Engineer: The target is a peptidase inhibitor family I36 protein from Pseudonocardiaceae: MRKNVMRALTAAGTAIAAIGLSMTPADAATGWDRCPNTYFCLFSGANGQGTIAYFHVGSPNLAGQGIDNAATSFWNRTVDNAFSLCDGYNGLEPHLTSVFFGAKGNLDPSVDNRASSVVQGPFNCHY

The starting minibinder is: QKEAKRNLKEAWKKYLAIPPEKRRRARRAVRAVQEEFLGTGDEAGKAKKLKEVVEEELAKVKAGEEDDDDEDQ

A model of the two together, with the target as the first chain:
């Protein structure tokens, strides 16, 4: 009896499946709270909406997270990190913006939907 | 936004110069600035304020001030 309930609730989310299970993707797609504590998060929609990608240190290719040229909002939940959003892959210039710990919001229209990589540090995109 | 980028880079350099165990006040100051400017669209002002508060906190650490607002955490 109890085992069947656990199996039904564990598809991508266990007892919290009502909030994070693959069976409830709409709620997961609509919230900032999908960003895990201590992570830097990017979202493909405004205000924490859309596809989420999250990192401890960055990503050389945001296509690997399904968010290349699509990042629109961010939340940096790290304690002491800042990140560079870079237009090129592998941290390649131009530098789009820097996001310090605690920062949460929407990317400026001039850099929206452009990021292809994320590098740790507020100014570490390279030539 | 060249000036804003310079201010962010300077703020970060100075923030990292604070020993990690002495950053509690500086972290609170940085977070307060980001909350103050949330939704304002004033990125240049935010960057300038971040630099200012981090410079102030670094100077306090160098002067030997305690990281003394623990109960405010």
């Amino acid at each position: 009896m109890r085992k069947n309930v656990m199996r039904a609730l564990t598809a991508a989310g266990t007892a919290i499946a009502a909030i994070g299970l693959s069976m409830t993707p709409a709620d997961a797609a609509t919230g900032w709270d999908r960003c895990p504590n201590t992570y830097f998060c990017l979202f493909s929609g405004a205000n924490g909406q859309g596809t989420i990608a999250y990192f401890h240190v960055g990503s050389p290719n945001l296509a690997g997270q399904g968010i290349d040229n699509a990042a629109t909002s961010f939340w940096n939940r790290t304690v002491d990190n800042a990140f560079s959003l870079c237009d090129g892959y592998n941290g390649l210039e131009p530098h789009l913006t820097s996001v310090f710990f605690g920062a949460k919001g929407n990317l400026d229209p001039s850099v929206d939907n452009r990021a292809s990589s994320v590098v740790q540090g507020p100014f570490n995109c390279h030539y | 936004q060249k000036e804003a980028k310079r201010n962010l880079k300077e703020a970060w350099k100075k923030y990292l110069a604070i020993p990690p165990e002495k950053r509690r006040r500086a972290r609170r100051a940085v977070r307060a600035v980001q909350e103050e400017f949330l939704g304002t669209g004033d990125e240049a002002g935010k960057a300038k304020k971040l630099k200012e508060v981090v410079e102030e906190e670094l100077a306090k650490v160098k002067a030997g001030e305690e990281d003394d607002d623990d109960e405010d955490q």

Analyst: All structures and binding outcomes here are computed predictions, with no experiments behind them.

Engineer: Round 1 swaps the binder's tyrosine 15 to phenylalanine and proline 20 to lysine. Would it bind weaker than the start, or stronger?

Analyst: Probably neither; the predictions are roughly equal. Losing the hydroxyl removes a hydrogen bond to target Asp80, but the ring in helix 1 still rests against target Asp80 and Phe101, so that bond looks dispensable. Loop position 20 has no lasting contact either way. The start remains the current lead.

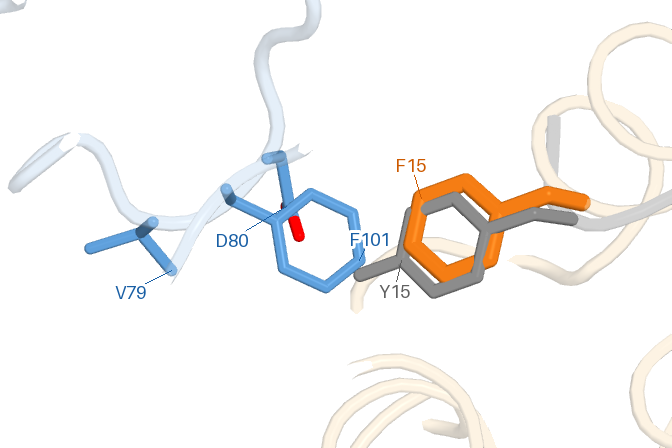
Tyrosine 15 to phenylalanine near target Asp80 and Phe101, with the old side chain gray, the new orange and target residues blue. The close-ups each come from a single predicted structure, whose polar contacts are dashed; only those that persist from model to model count as bonds in the text.

Engineer: Is tryptophan 12 to valine an upgrade or a downgrade for binding?

Analyst: A large predicted downgrade. From helix 1, the tryptophan covers target Asn81, Ala82, Phe100, Phe101 and Pro122. With valine, the binder has no reliable placement, perhaps because such a short, branched side chain cannot span that patch.

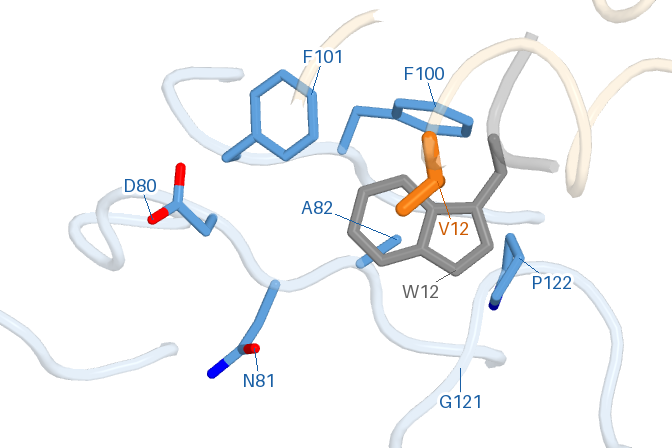
Tryptophan 12 to valine near target Phe100, Phe101 and Pro122.

Engineer: What happens to binding with leucine 8 to asparagine and arginine 27 to glutamine?

Analyst: It is predicted to deteriorate. Binder Leu8 in helix 1 lies against target Phe100, while binder Arg27 in helix 2 meets target Val79 and forms a salt bridge with Asp80. The variant's position is uncertain, and either lost hydrophobic surface or lost charge could be responsible.

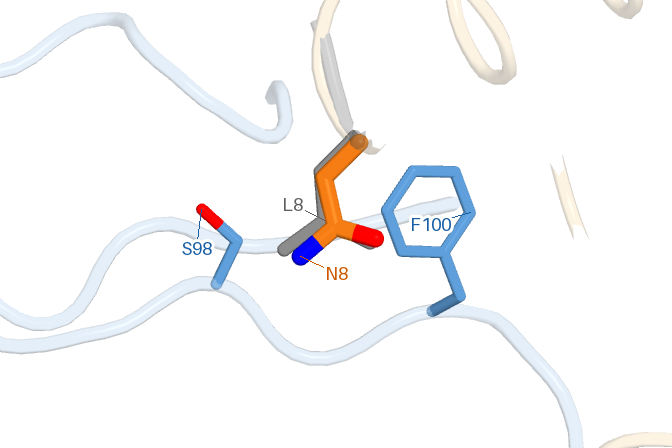
Leucine 8 to asparagine, overlaid on the earlier pose, near target Ser98 and Phe100.

Engineer: Round 4 takes arginine 31 to tyrosine and leucine 38 to methionine. Weaker or stronger?

Analyst: About equal in the predictions, so neither swap is kept. Binder Tyr31 in helix 2 leans on target Gly102, which the arginine only grazes. In the loop, leucine skims target Lys104, whereas methionine reaches target Phe74 and Gly105. Closer contact here brings no evident benefit.

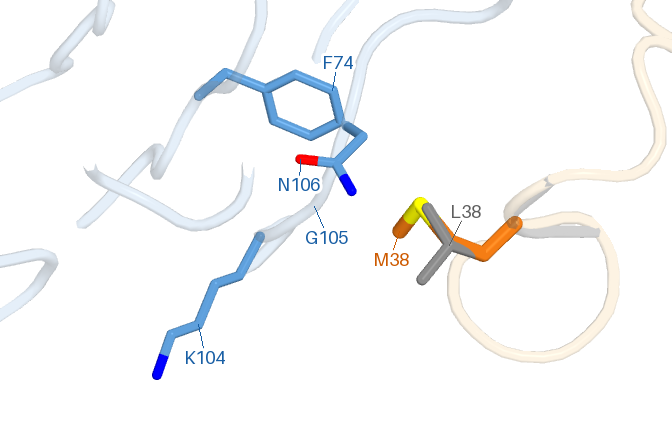
Leucine 38 to methionine near target Phe74, Lys104 and Gly105, with the old binder overlaid on the new pose.

Engineer: Is arginine 27 to asparagine, alone, an upgrade or a downgrade?

Analyst: A steep computed downgrade, with no convincing bound arrangement. Asparagine is short and neutral, so it probably lacks both the reach to touch target Val79 and the charge to pair with Asp80.

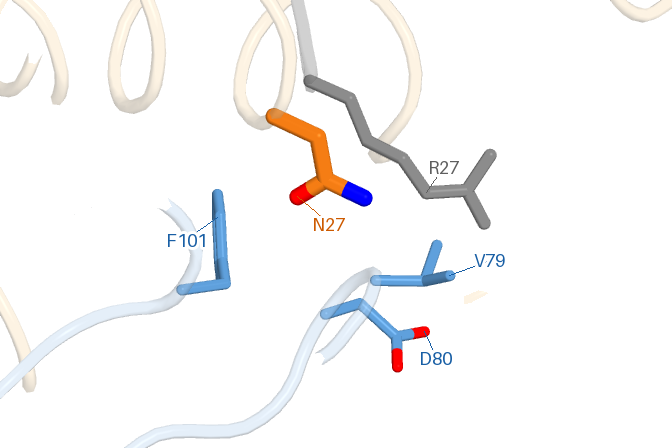
Arginine 27 to asparagine near target Val79, Asp80 and Phe101.

Engineer: What happens when the binder carries arginine 23 to glutamine and glutamine 34 to leucine?

Analyst: Predicted binding deteriorates sharply. Both sit in helix 2, where Arg23 forms a salt bridge with target Asp80 and Gln34 hydrogen-bonds to the target backbone at Phe101 and Ala103. The replacements cannot reproduce those interactions, and no dependable complex emerges, but the blame can't be divided.

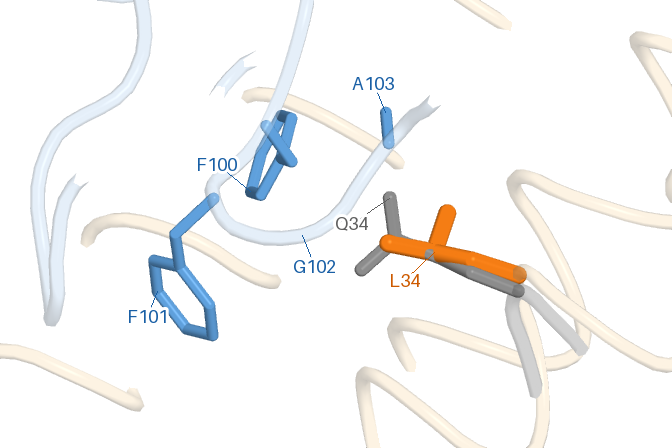
Glutamine 34 to leucine near target Phe101 and Ala103.

Engineer: Would glutamine 34 to arginine bind weaker than the current lead, or stronger?

Analyst: Much weaker, the prediction says, and the binder finds no settled position. Arginine can donate hydrogen bonds, but it is longer, charged and lacks glutamine's accepting oxygen. It may fit poorly against the target backbone around Phe101 and Ala103.

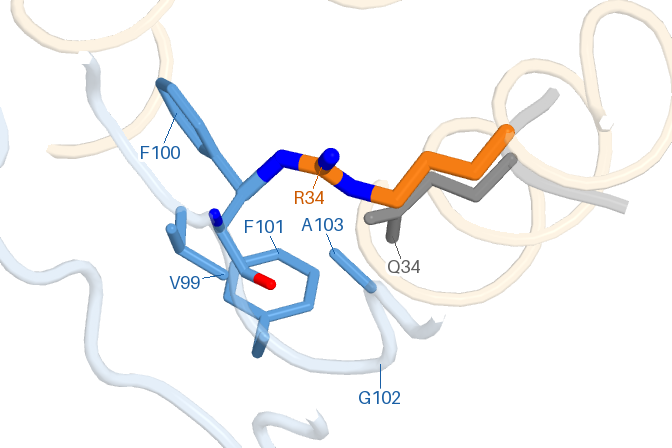
Glutamine 34 to arginine near target Phe100, Phe101 and Ala103.

Engineer: Round 8 pairs arginine 27 to tryptophan with glutamine 34 to leucine. Upgrade or downgrade?

Analyst: A major predicted downgrade, with no trustworthy placement. Helix 2 gives up a charge facing target Asp80 and an amide bonded to the target backbone. Hydrophobic bulk apparently doesn't compensate, though neither swap is isolated.

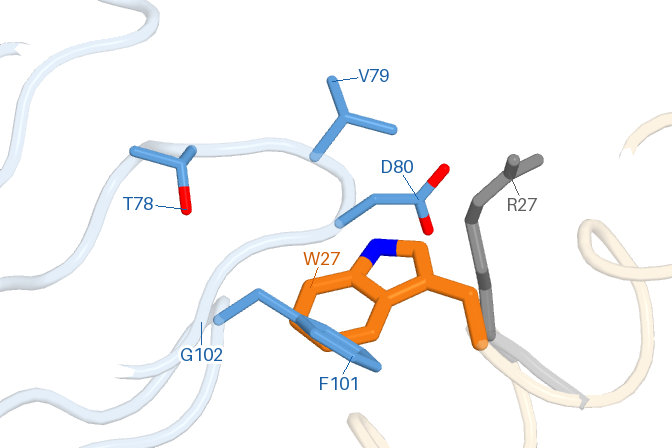
Arginine 27 to tryptophan, overlaid on the earlier pose, near target Val79, Asp80 and Phe101.

Engineer: What happens with lysine 9 to arginine and glutamine 34 to alanine?

Analyst: Binding is predicted to improve, and this becomes the current lead. Binder Arg9 in helix 1 lies against target Phe123, as the lysine does. Binder Ala34 loses the backbone bonds and only brushes target Gly102 and Ala103. Elsewhere, binder Arg31 gains hydrogen bonds to the target backbone at Thr78 and Val79, while binder Arg27 loses its salt bridge. Alanine may be small enough to let the helix resettle, but neither swap can take sole credit.

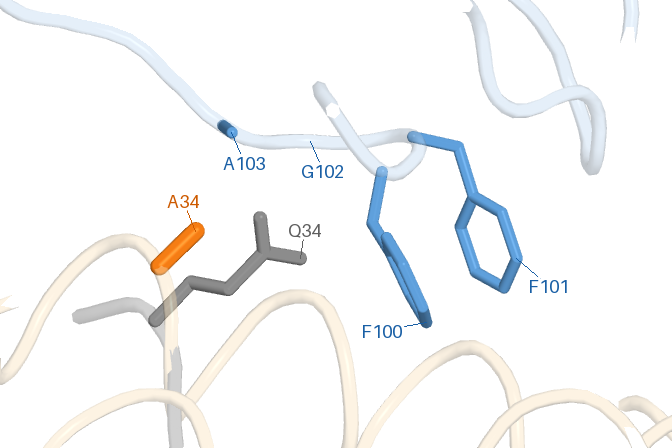
Glutamine 34 to alanine near target Phe101, Gly102 and Ala103.

Engineer: Would adding tryptophan 12 to histidine and tyrosine 15 to phenylalanine make binding weaker or stronger?

Analyst: Stronger, by prediction, so both join the current lead. Binder His12 keeps a ring against target Asn81, Phe100 and Pro122 and adds a hydrogen bond to Asp80's backbone. Binder Phe15 stays against target Asp80 and Phe101 without the hydroxyl bond. Binder Arg9 now hydrogen-bonds to target Asn124 and the Phe123 backbone, and binder Gln1 touches that phenylalanine. Meanwhile, binder Arg31 loses its backbone bonds and Arg27 its contact with target Asp80. A compact polar ring plausibly suits this partly polar patch, though the gain belongs to the pair.

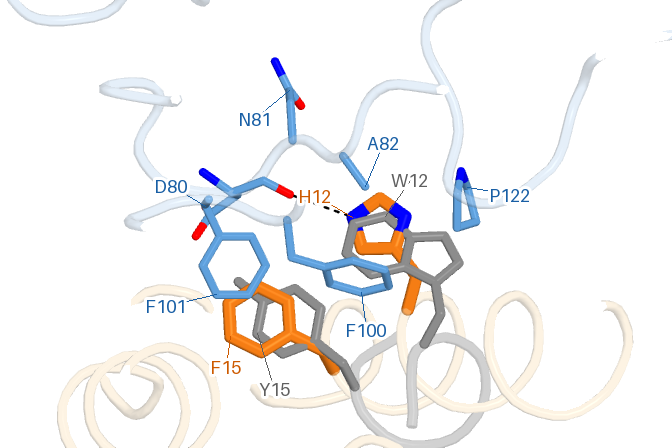
Tryptophan 12 to histidine and tyrosine 15 to phenylalanine near target Asp80, Phe100, Phe101 and Pro122.

Engineer: Is lysine 14 to phenylalanine an upgrade or a downgrade?

Analyst: A large downgrade in modelled binding. Neither residue at this helix 1 position makes steady contact with the target, and binder Glu43 and Lys46 even gain contacts with target Thr97. The contacts don't explain this result.

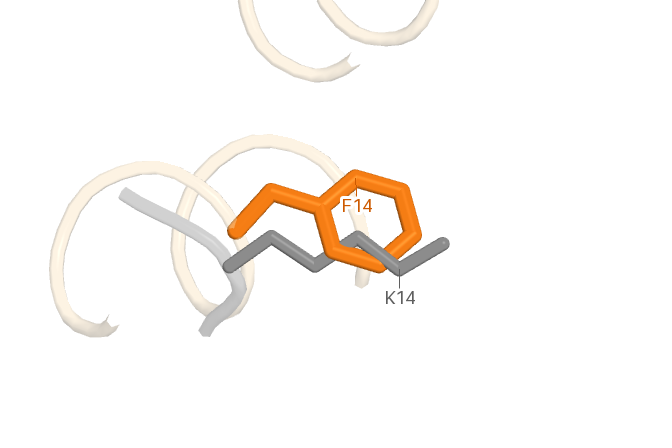
Lysine 14 to phenylalanine, with no target residue near enough to draw.

Engineer: Round 12 has histidine 12 to asparagine and leucine 38 to glycine. What happens to binding?

Analyst: It is expected to fall steeply, and the binder can't be placed with confidence. Asparagine remains polar but offers no ring to target Phe100 and Pro122. Glycine removes the side chain touching target Gly105 and may loosen the binder's loop. Either could matter.

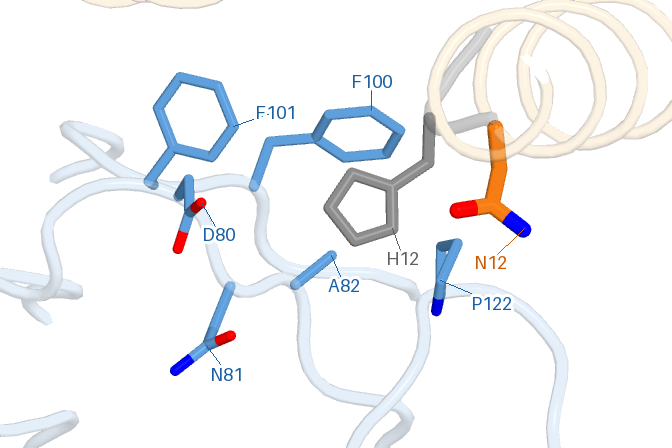
Histidine 12 to asparagine near target Asp80, Phe100 and Pro122.

Engineer: Would alanine 34 to glutamine, restoring the original residue, bind weaker or stronger?

Analyst: Stronger in the prediction, making it the current lead. Where alanine just rests on target Ala103, glutamine also lies against target Phe100 and hydrogen-bonds to the backbone of Phe100 and Phe101. Binder Leu8 gains contact with target Pro122 too. The amide seems well matched to this exposed backbone, which suggests alanine was merely tolerated in round 9, although the surrounding residues have since changed.

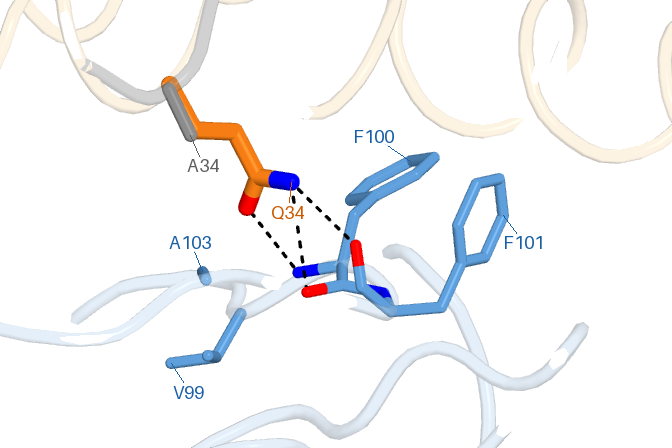
Alanine 34 to glutamine near target Phe100, Phe101 and Ala103.

Engineer: Is phenylalanine 15 to isoleucine with arginine 27 to methionine an upgrade or a downgrade?

Analyst: A severe predicted downgrade. Both new residues touch target Phe101 but let go of Asp80, and methionine also loses the arginine's hold on target Val79, including a backbone hydrogen bond. Binder Arg23 loses its salt bridge, and binder Val30 leaves target Phe100 and Phe101. Binder Leu16 now meets target Asp80, and the backbone of binder Gly39 and Thr40 bonds to target Asp108, apparently without making up the loss.

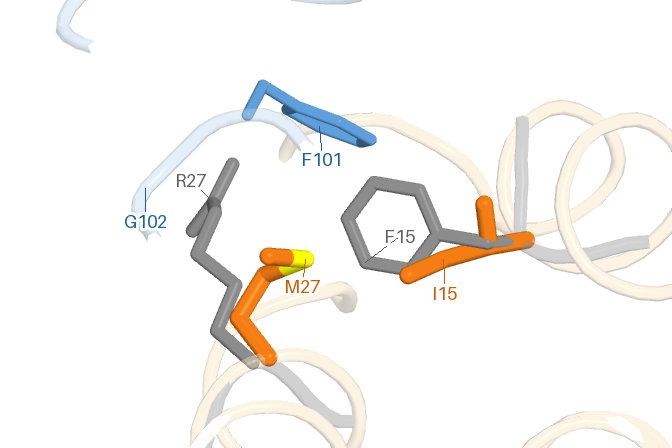
Arginine 27 to methionine and phenylalanine 15 to isoleucine near target Phe101 and Gly102, with the old binder overlaid on the new pose.

Engineer: What happens with phenylalanine 15 to serine and leucine 16 to phenylalanine?

Analyst: Computed binding deteriorates badly, leaving no clear docking position. Serine removes the ring covering target Asp80 and Phe101. A ring one step along helix 1, where leucine only grazes that aspartate, seems to be no substitute and could itself do harm.

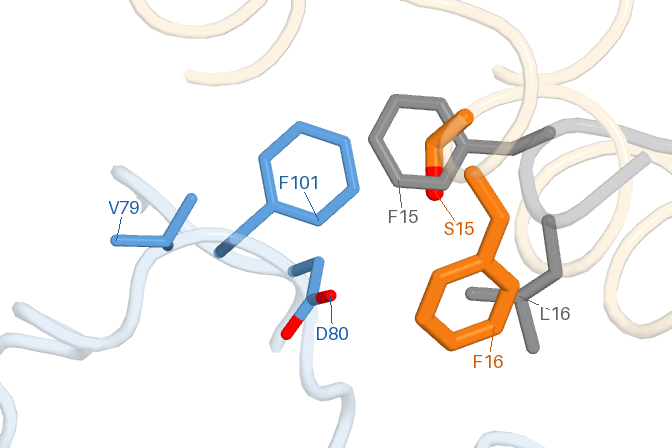
Phenylalanine 15 to serine and leucine 16 to phenylalanine near target Val79, Asp80 and Phe101.

Engineer: Round 16 takes arginine 9 to valine and histidine 12 to leucine. Weaker or stronger?

Analyst: Probably neither; predicted binding is level, and the current lead stays. Valine loses the bond to target Phe123's backbone and just skims Pro122. Leucine loses the bond to target Asp80's backbone but nestles against Phe100, Phe101 and Pro122. The salt bridges from binder Arg23 and Arg27 also disappear, so hydrophobic contact may be offsetting the polar losses.

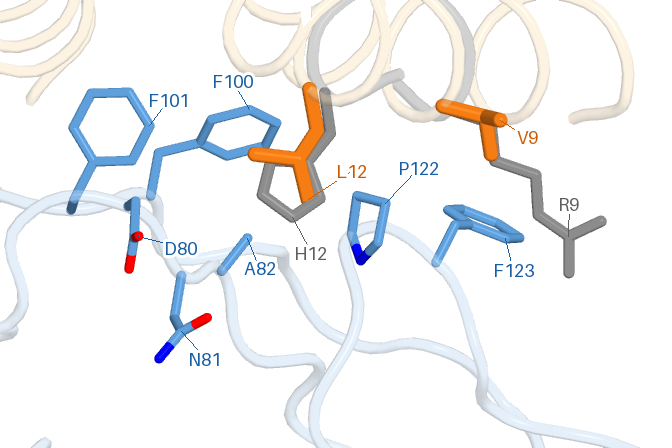
Histidine 12 to leucine and arginine 9 to valine near target Phe100, Phe101, Pro122 and Phe123.

Engineer: Is phenylalanine 15 to glycine with leucine 16 to asparagine an upgrade or a downgrade?

Analyst: A heavy downgrade is predicted, with no credible bound position. Glycine leaves no side chain against target Asp80 and Phe101. Both new residues are also poor helix formers, so helix 1 may suffer along with the contact.

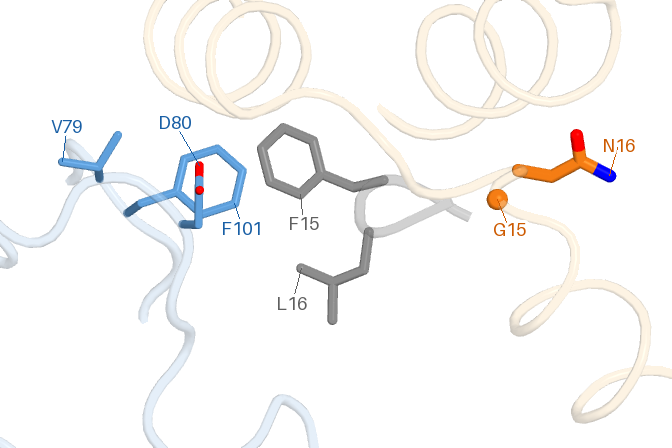
Phenylalanine 15 to glycine and leucine 16 to asparagine, overlaid on the earlier pose, near target Asp80 and Phe101.

Engineer: What happens with leucine 16 to phenylalanine by itself?

Analyst: Predicted binding drops sharply. The ring presses against target Asp80, which leucine hardly reaches, and binder Gly41 gains a backbone bond to target Asp108. Crowding a charged group with a nonpolar ring may be costly, so this swap could have contributed in round 15 too.

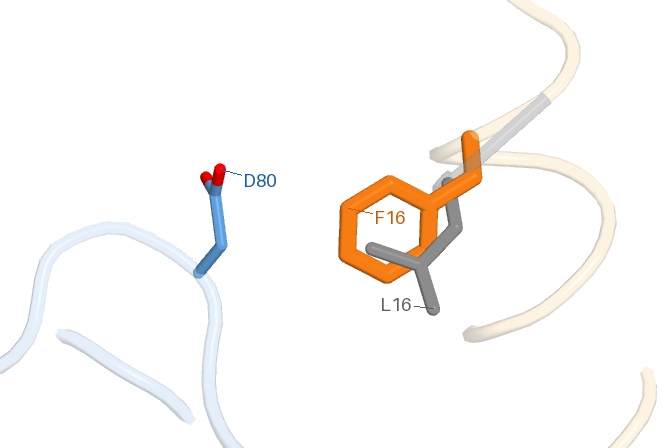
Leucine 16 to phenylalanine near target Asp80.

Engineer: Which design comes out best overall?

Analyst: The one from round 13, carrying lysine 9 to arginine, tryptophan 12 to histidine and tyrosine 15 to phenylalanine, with Gln34 restored. Its interface is confidently modelled, and its predicted binding is far better than the start's.

Its sequence is: QKEAKRNLREAHKKFLAIPPEKRRRARRAVRAVQEEFLGTGDEAGKAKKLKEVVEEELAKVKAGEEDDDDEDQ

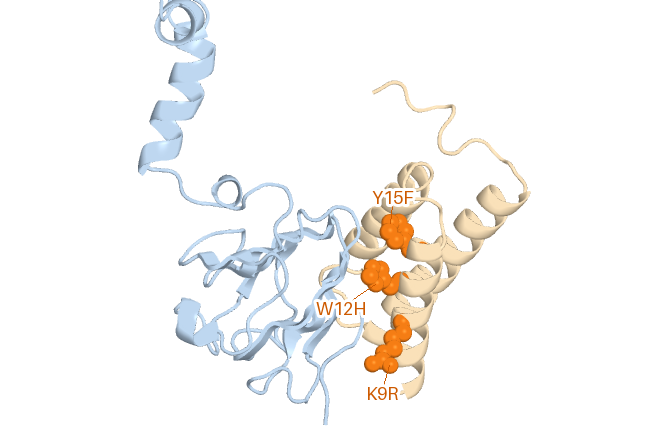
The final complex, with the target pale blue, the binder pale orange and side chains that differ from the start as orange spheres.

Engineer: So what does this target want from a binder?

Analyst: The predictions favor hydrophobic cover for target Phe100, Phe101, Pro122 and Phe123, with polar partners for Asp80 and the exposed backbone. On binder helix 1, that means Leu8, long side chains at 5 and 9, and an aromatic ring at 15. Histidine suits position 12, though leucine holds level when paired with Val9.

On helix 2, they favor Arg23 and Arg27 facing target Asp80, a hydrophobic Val30, and Gln34 bonding to the target backbone. Every variant replacing binder Arg27 fares worse, although its salt bridge isn't always present in good designs. From helix 3, Glu43, Lys46 and Leu50 meet target Thr97, Ser98 and Phe100 respectively.

On the binder, the predictions disfavor valine at 12, phenylalanine at 14 or 16, asparagine at 27 and arginine at 34. Nonaromatic residues at 15 and leucine at 34 also look worth avoiding, though that evidence comes only from paired swaps.